Antibody Fv variants against a Pedobacter DUF3606 protein

An arginine on a helix of the target, met in the starting model by both aromatic and acidic antibody side chains, was the most distinctive residue of this site. The target was a DUF3606 domain-containing protein from Pedobacter, and the binder was an antibody Fv. All structures and binding outcomes here are predictions from computed models of the interface, not measurements.

Target sequence: MENLNPTTAIQDEIILLSEETDRNYWANRLGVSSEVLKSAVRATRCITLQQITTYLSQQKKKLSVPNS

Starting Fv: VH: QVQLVESGGGVVRPGRSLRLSCAASGFTFSSYDMNWVRQAPGKGLEWVAYIDYDGDVKYYRDSVKGRFTISRDDSKNTLYLQMNSLRTEDTAVYYCAREIIIIDSRGNILDWLDVWGLGTTVTVSS VL: DIVMTQSPLSLSVTPGEPASISCRSSQSAELIPNPDNFDWYLQKPGHSPQLLIYLVSNRFSGVPDRFSGSGSGTEYTLKISRVEAEDVGVYYCMQFFNILPTFGQGTKLEIK

A model of the two together, with the target as the first chain:
């Protein structure tokens, strides 16, 4: 019997950005500067991993060099 | 006790520059995102610019991009709006406003403008 | 830009009677990921704007309980159950659904 409710649904993960170490961790994990991460949060109005990664993927064509 | 007071408005001709200031008191200015909102005579409210708490992230309405620059000096508890290449359509009362931000259980950013300044008047006329 | 359209643009109300102001978004409900991010502001004559209702229905500190907000998706409503003289002014809705917040055109409330 296959599980239809996968516990690996990472797209719902809320990324914590309140501490500098958390911001540095997520900026590094996502391959962006802290400024680019905060801009993505402002643009998406959301801090779920899915929303942030989708936005960053769409912006790569506009950002030839990371803004760090 | 929480207060925002704008200054630096005046009457200028098109193409000139003005710098607006917004003095903050009664709260920890460096912890808050800030906005400029304007109101043309007899008209409604129009958002102008945003700056985050540490000054890294800035956004502008399209009609002022490249002409206006928002900035902050946390050591002076002051928000600024540098307005270059002014046009007659920039004529308005300019308000600064403090943004309150929370995050709901689904990760959504929810925010509102809880404290507004008194306003400073900019008139651009030939 | 998301356009917020208020209706009516002007109200003249007998004291003690109710008033209702609507605000409609140009975005369809399916494209609004964050429909709770919506506020009402009041600008009394000669004053700067002040927060009235935040996040659709929450009264800001000091706002009387005769004010109520509701709505979701593309349509939001502010109601005043019994209008008083101090309620005179211009009411603005504001959306914060995306990066560029926008206000409605305003509704002027006057006493008849």

Binder residues carry H: for the heavy chain or L: for the light chain, and target residues have no prefix. Numbering is sequential along each chain and follows no antibody scheme. Each candidate was made from and compared with the parent, the best design up to that point.

In the starting model, R42 lay against H:Y50 and H:Y59 of CDR-H2 and formed salt bridges with H:E99 and H:D111 of CDR-H3. H:D111 also paired with R45, while H:D52, H:D54 and H:D56 paired with K38. CDR-H3 made backbone hydrogen bonds to the target loop at R45 and I47.

The first candidate carried L:F96→D and L:F97→W in CDR-L3 and was predicted to be neutral. L:F96 had only grazed R42 and R45, whereas the aspartate formed a salt bridge with R45. The tryptophan stayed marginal, brushing A43 and R45. Elsewhere, L:N34 came to rest against R45 and H:I109 lost contact with V41. The new charge pair may have added little because R45 already had an acidic partner. The parent was retained.

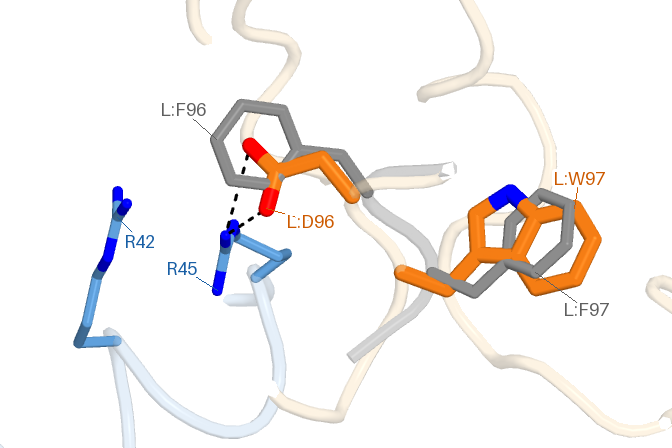
L:F96→D and L:F97→W near R42 and R45, with the old binder laid onto the new pose, old side chains in gray, new ones in orange and target residues in blue. These views use one predicted model apiece and draw its polar contacts as dashes; the text follows the consensus of the predictions, so the two can differ.

With H:I103→L and H:D111→Q in CDR-H3, computed binding went down sharply. In the parent, H:I103 had made hydrophobic contact with I47, and H:D111 had paired with R42 and R45. Glutamine cannot form salt bridges, and leucine branches differently from isoleucine. The candidate could not be placed reliably on the target, however, so its contacts were unknown and either replacement could have been responsible.

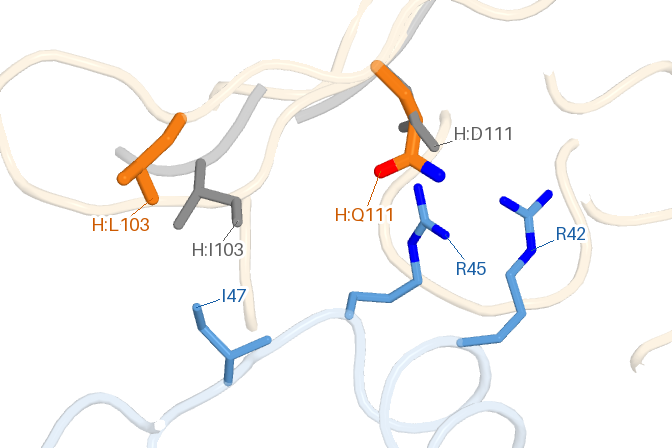
H:I103→L and H:D111→Q laid onto the parent's pose, with R42, R45 and I47.

Combining H:D56→S in CDR-H2 with H:D111→Q was predicted to be deleterious. H:D56 had lain against K38 and paired with its charge, so this candidate removed acids facing both the lysine and the arginines. No dependable pose emerged. Poorer charge complementarity was a plausible cause, although neither replacement was tested alone.

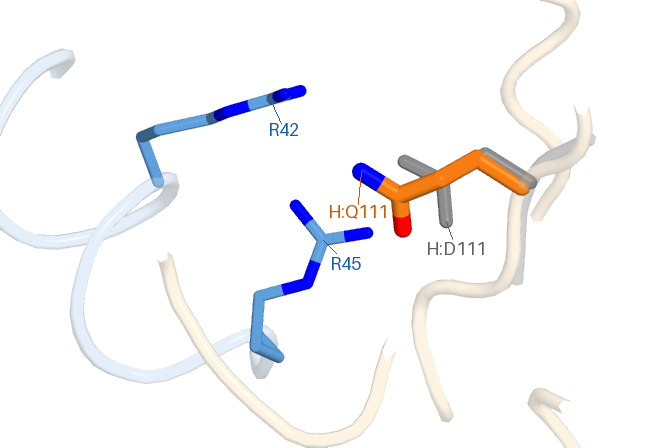
H:D111→Q laid onto the parent's pose, beside R42 and R45.

A candidate with H:N35→W in CDR-H1 and H:G107→V in CDR-H3 underperformed in silico. H:N35 had been just within reach of R42, and the backbone of H:G107 had hydrogen-bonded to that of I47. The large indole may have crowded the surroundings of R42, or the β-branched valine may have strained the loop. The modelled complex was too uncertain to distinguish these possibilities.

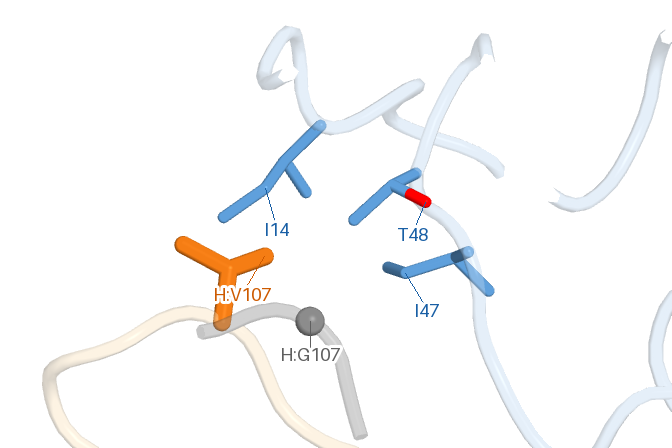
H:G107→V laid onto the parent's pose, near I14, I47 and T48.

When H:I109→V and H:D111→S were made in CDR-H3, the modelled interaction got stronger. Valine kept the backbone hydrogen bond to R45 and sat against R45 and C46, where isoleucine had touched V41 and R45. Serine gave up the salt bridges to R42 and R45 for a hydrogen bond to R45. Meanwhile, H:E99 gained a salt bridge to R45, and H:D56 came into contact with E35.

The smaller side chains may have let R45 settle close to H:E99, making an acid at H:111 dispensable, though the gain could not be assigned to either one. Both replacements were carried forward in the new parent.

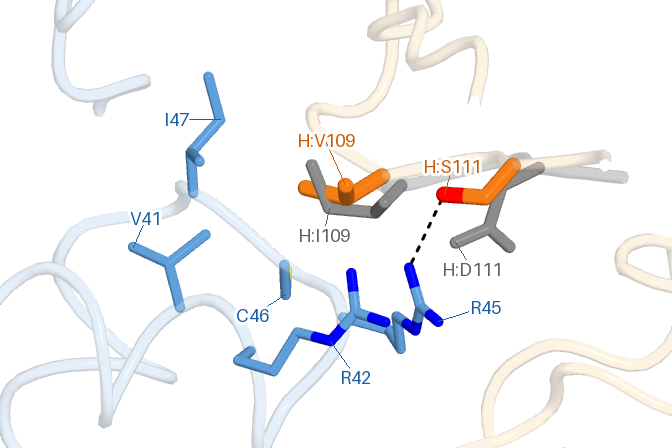
H:I109→V and H:D111→S with V41, R42, R45, C46 and I47.

The CDR-H3 replacements H:G107→Y and H:S111→Y made the modelled interaction weaker. H:Y107 preserved the backbone bond to I47 and added packing against I14, I47 and T48. H:Y111 lay against R42 and R45 but lacked the serine's hydrogen bond. CDR-H2 picked up contacts with R23, E35 and R42, yet R45 lost its salt bridge to H:E99 and its packing with L:F96. The added contact surface apparently did not make up for depriving R45 of polar partners.

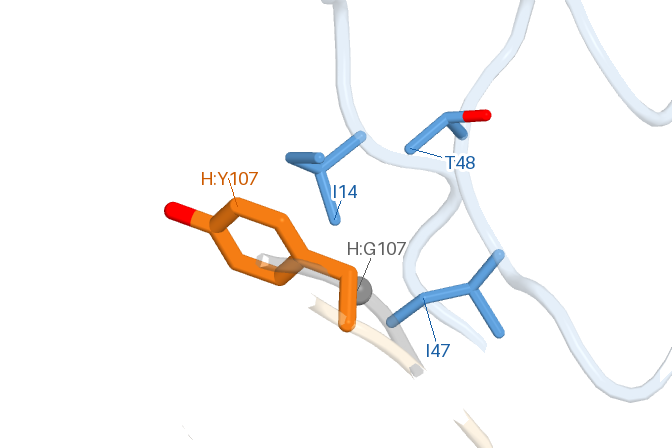
H:G107→Y with I14, I47 and T48.

H:Y50→T in CDR-H2, together with H:S111→N, was predicted to be strongly deleterious. The parent's tyrosine had supported R42, and its serine had hydrogen-bonded to R45. An aromatic ring offers arginine a broad face that threonine cannot supply, and asparagine needs more room than serine. Either could have mattered, but the model gave no trustworthy placement to inspect.

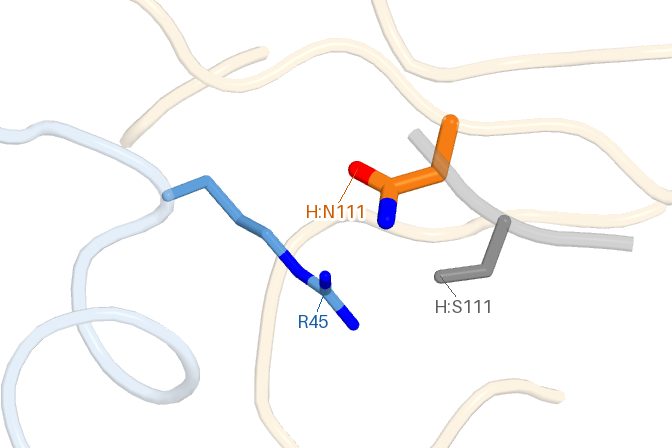
H:S111→N beside R45.

The candidate carrying H:Y53→F in CDR-H2 with H:E99→R and H:S105→V in CDR-H3 underperformed by a wide margin in silico. H:Y53 had hydrogen-bonded to R23 and touched K38, H:E99 had paired with R42 and R45, and H:S105 had scarcely reached I14. The new contacts could not be established. Putting a positive charge beside the target arginines seemed the likeliest cause, though phenylalanine also lacked the tyrosine's hydrogen-bonding hydroxyl.

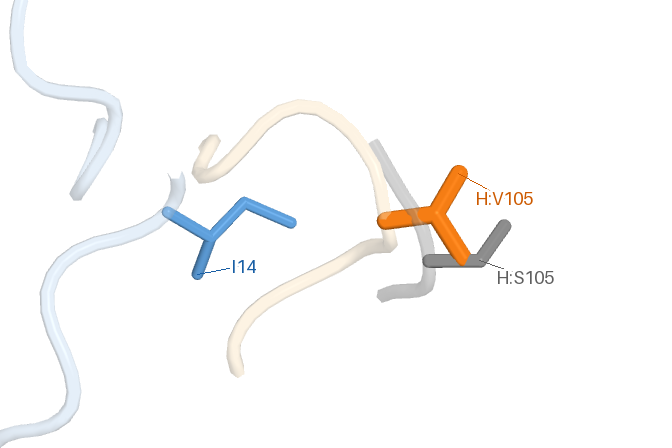
H:S105→V laid onto the parent's pose, near I14.

L:N34→S in CDR-L1 and L:F97→Q in CDR-L3 left computed binding about the same. Both positions only skimmed R45, before and after. H:V109 gained a backbone hydrogen bond to R45, while L:F96 lost its packing there. Swapping a ring for a polar amide to so little effect suggested that L:97 contributed little. The parent stayed in place.

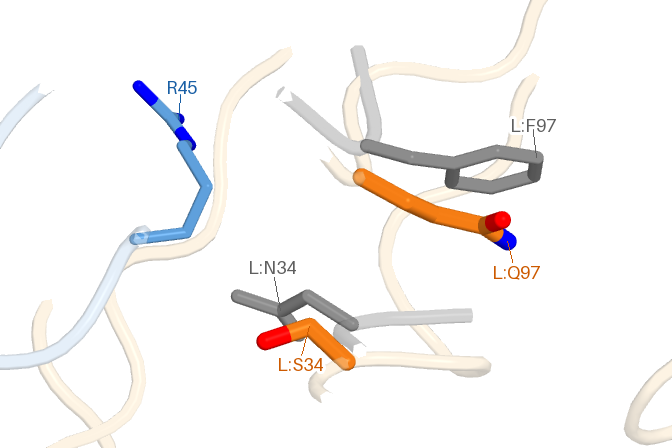
L:F97→Q and L:N34→S around R45.

The CDR-L3 pair L:F96→H and L:F97→G was predicted to be neutral. Position L:96 traded packing against R45 for a backbone hydrogen bond to it, and glycine at L:97 remained as peripheral as phenylalanine had been. L:P33 and L:N34 settled against T44 and R45 respectively, while H:D56 lost touch with E35. Neither phenylalanine appeared essential, but the replacements were not carried forward.

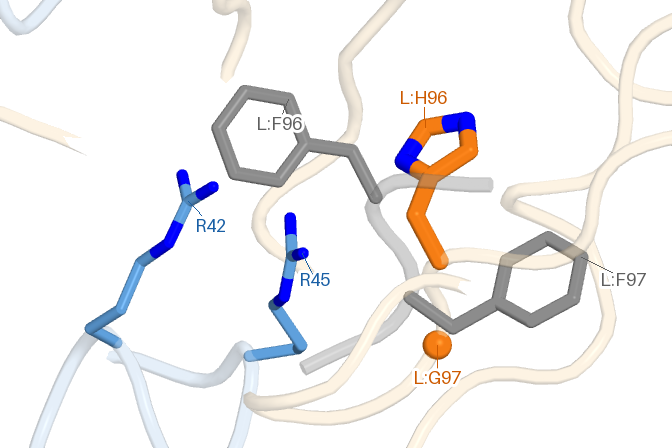
L:F96→H and L:F97→G with R42 and R45.

With H:D56→Y, H:E99→W and L:F96→Q, the modelled interaction got much weaker. H:D56 had touched E35 and paired with K38, H:E99 had bridged R42 and R45, and L:F96 had rested on R45. No reliable arrangement of the complex was obtained. Since L:96 had tolerated other polar residues, the more probable cause was the exchange of acids for bulky aromatics opposite a basic surface.

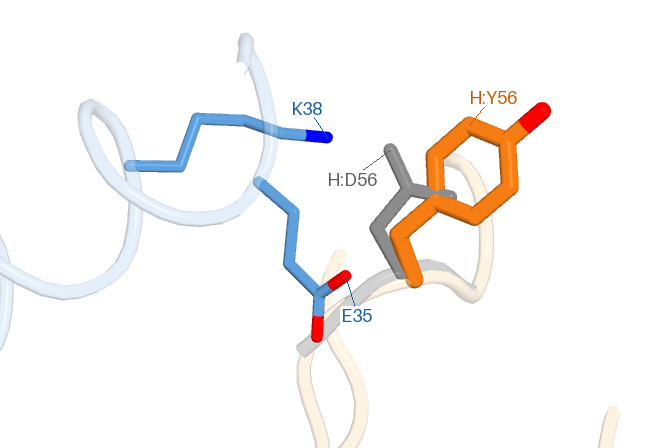
H:D56→Y laid onto the parent's pose, with E35 and K38.

A candidate with L:F96→S, L:F97→Y and L:I99→A, all in CDR-L3, outperformed the parent in silico. Serine only brushed R45, against which phenylalanine had packed, and tyrosine stayed at the fringe near T44 and R45. Isoleucine at L:99 had contacted A43, whereas alanine lay against R42. Less bulk at L:96 and L:99 may have let the loop fit more comfortably beside the arginines, but these modest contact changes did not clearly explain the gain. The three replacements passed together into the new parent.

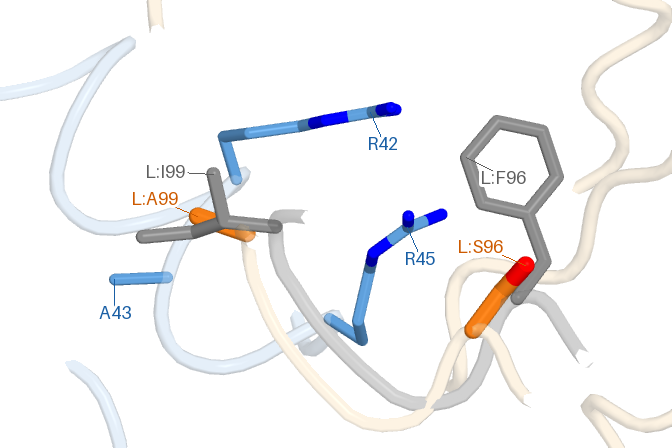
L:I99→A and L:F96→S with R42, A43 and R45.

After H:Y50→L and L:A99→R, computed binding went down steeply. Leucine still touched R42, as tyrosine had, and the new arginine contacted A43 as well as R42. H:D33 even gained a salt bridge to R42, so the contacts alone did not account for the drop. Plausibly, leucine was a poor substitute for the aromatic face, or the added positive charge was unwelcome next to R42.

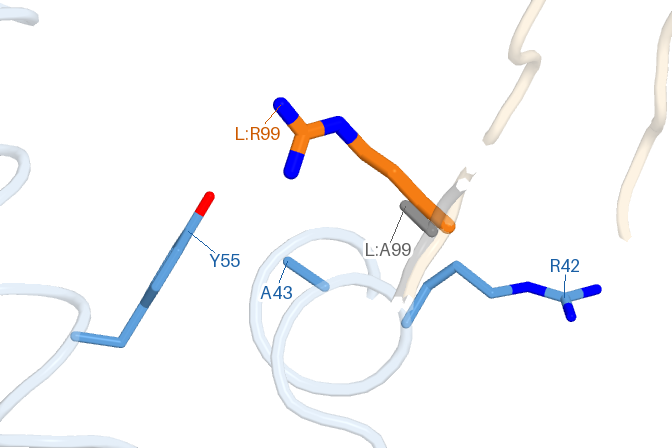
L:A99→R with target residues R42, A43 and Y55.

H:Y53→K, combined with L:Y97→F and L:N98→H in CDR-L3, performed on a par with the parent in silico. The hydrogen bond from H:Y53 to R23 gave way to a close approach of like charges. L:97 remained marginal, and L:98 kept its backbone hydrogen bond to R45, a contact that requires no particular side chain. L:A99 gained a backbone hydrogen bond to R42, which may have offset any repulsion at R23. The parent was kept.

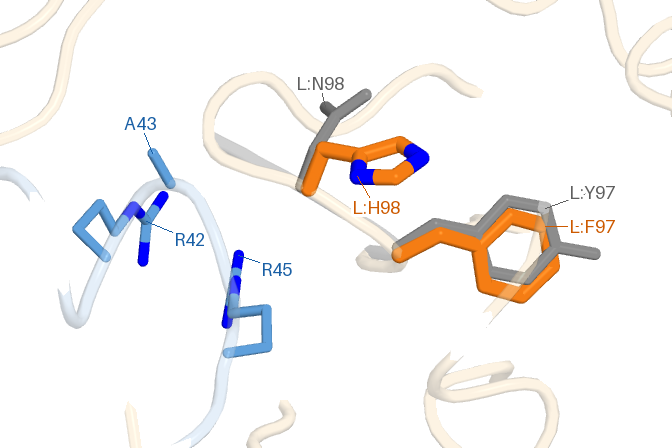
L:N98→H and L:Y97→F with R42, A43 and R45.

H:E99→D and H:S105→I in CDR-H3 were predicted to be highly deleterious as a pair. The glutamate had formed salt bridges with R42 and R45, while the serine had hardly met I14. The candidate's position on the target was left uncertain. Aspartate keeps the charge but is one methylene shorter, so it may have failed to reach the arginines. A bulky, β-branched residue at H:105 could also have disturbed the loop.

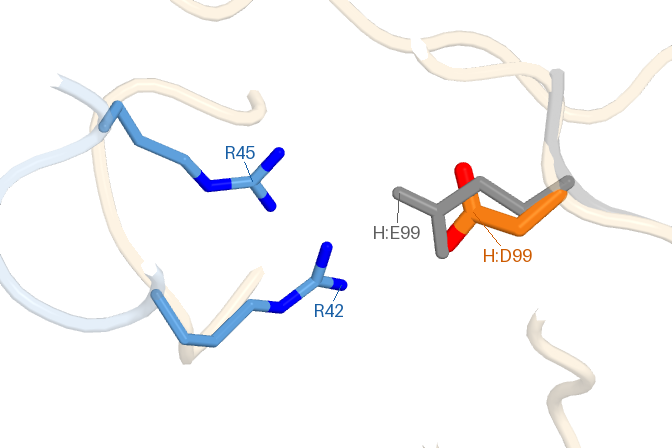
H:E99→D laid onto the parent's pose, beside R42 and R45.

The best design of the series combined H:I109→V and H:D111→S with L:F96→S, L:F97→Y and L:I99→A. It far outperformed the starting Fv in silico, and its interface was predicted with moderate confidence.

Best design: VH: QVQLVESGGGVVRPGRSLRLSCAASGFTFSSYDMNWVRQAPGKGLEWVAYIDYDGDVKYYRDSVKGRFTISRDDSKNTLYLQMNSLRTEDTAVYYCAREIIIIDSRGNVLSWLDVWGLGTTVTVSS VL: DIVMTQSPLSLSVTPGEPASISCRSSQSAELIPNPDNFDWYLQKPGHSPQLLIYLVSNRFSGVPDRFSGSGSGTEYTLKISRVEAEDVGVYYCMQSYNALPTFGQGTKLEIK

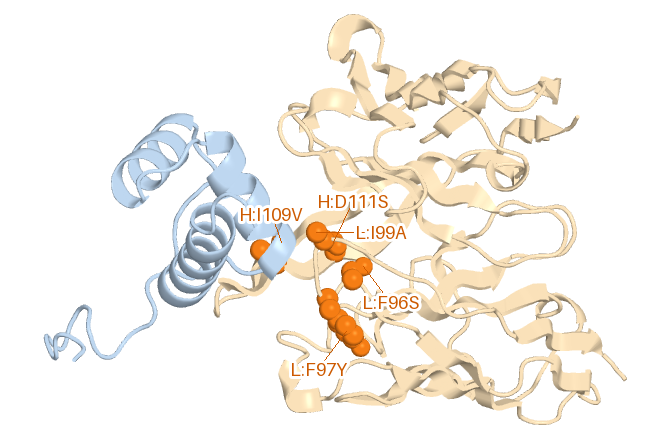
The whole final complex, with the target in pale blue, the binder in pale orange and side chains that differ from the start as orange spheres.

Overall, the predictions favored a binder that met K38, R42 and R45 with well-placed acids and left the arginines room. In the best model, aspartates at H:52, H:54 and H:56 surrounded K38, glutamate at H:99 spanned R42 and R45, and tyrosines at H:50 and H:59 supported R42. CDR-H3 followed the target loop through backbone bonds at H:G107 and H:V109, with the hydrophobic H:I103 against I47. Smaller residues near the arginines were favored in combination: valine at H:109 with serine at H:111, and serine at L:96 with alanine at L:99. Positions L:34, L:96, L:97, L:98 and H:53 accepted other side chains with little predicted change.

The predictions argued against replacing H:E99, even with aspartate, removing the ring at H:50, or putting an amide or aromatic side chain at H:111. Candidates that lost the acid at H:56, added bulk at H:107 or placed arginine beside R42 also underperformed in silico. Because every replacement was tested alongside others, these preferences remain inferences from combinations.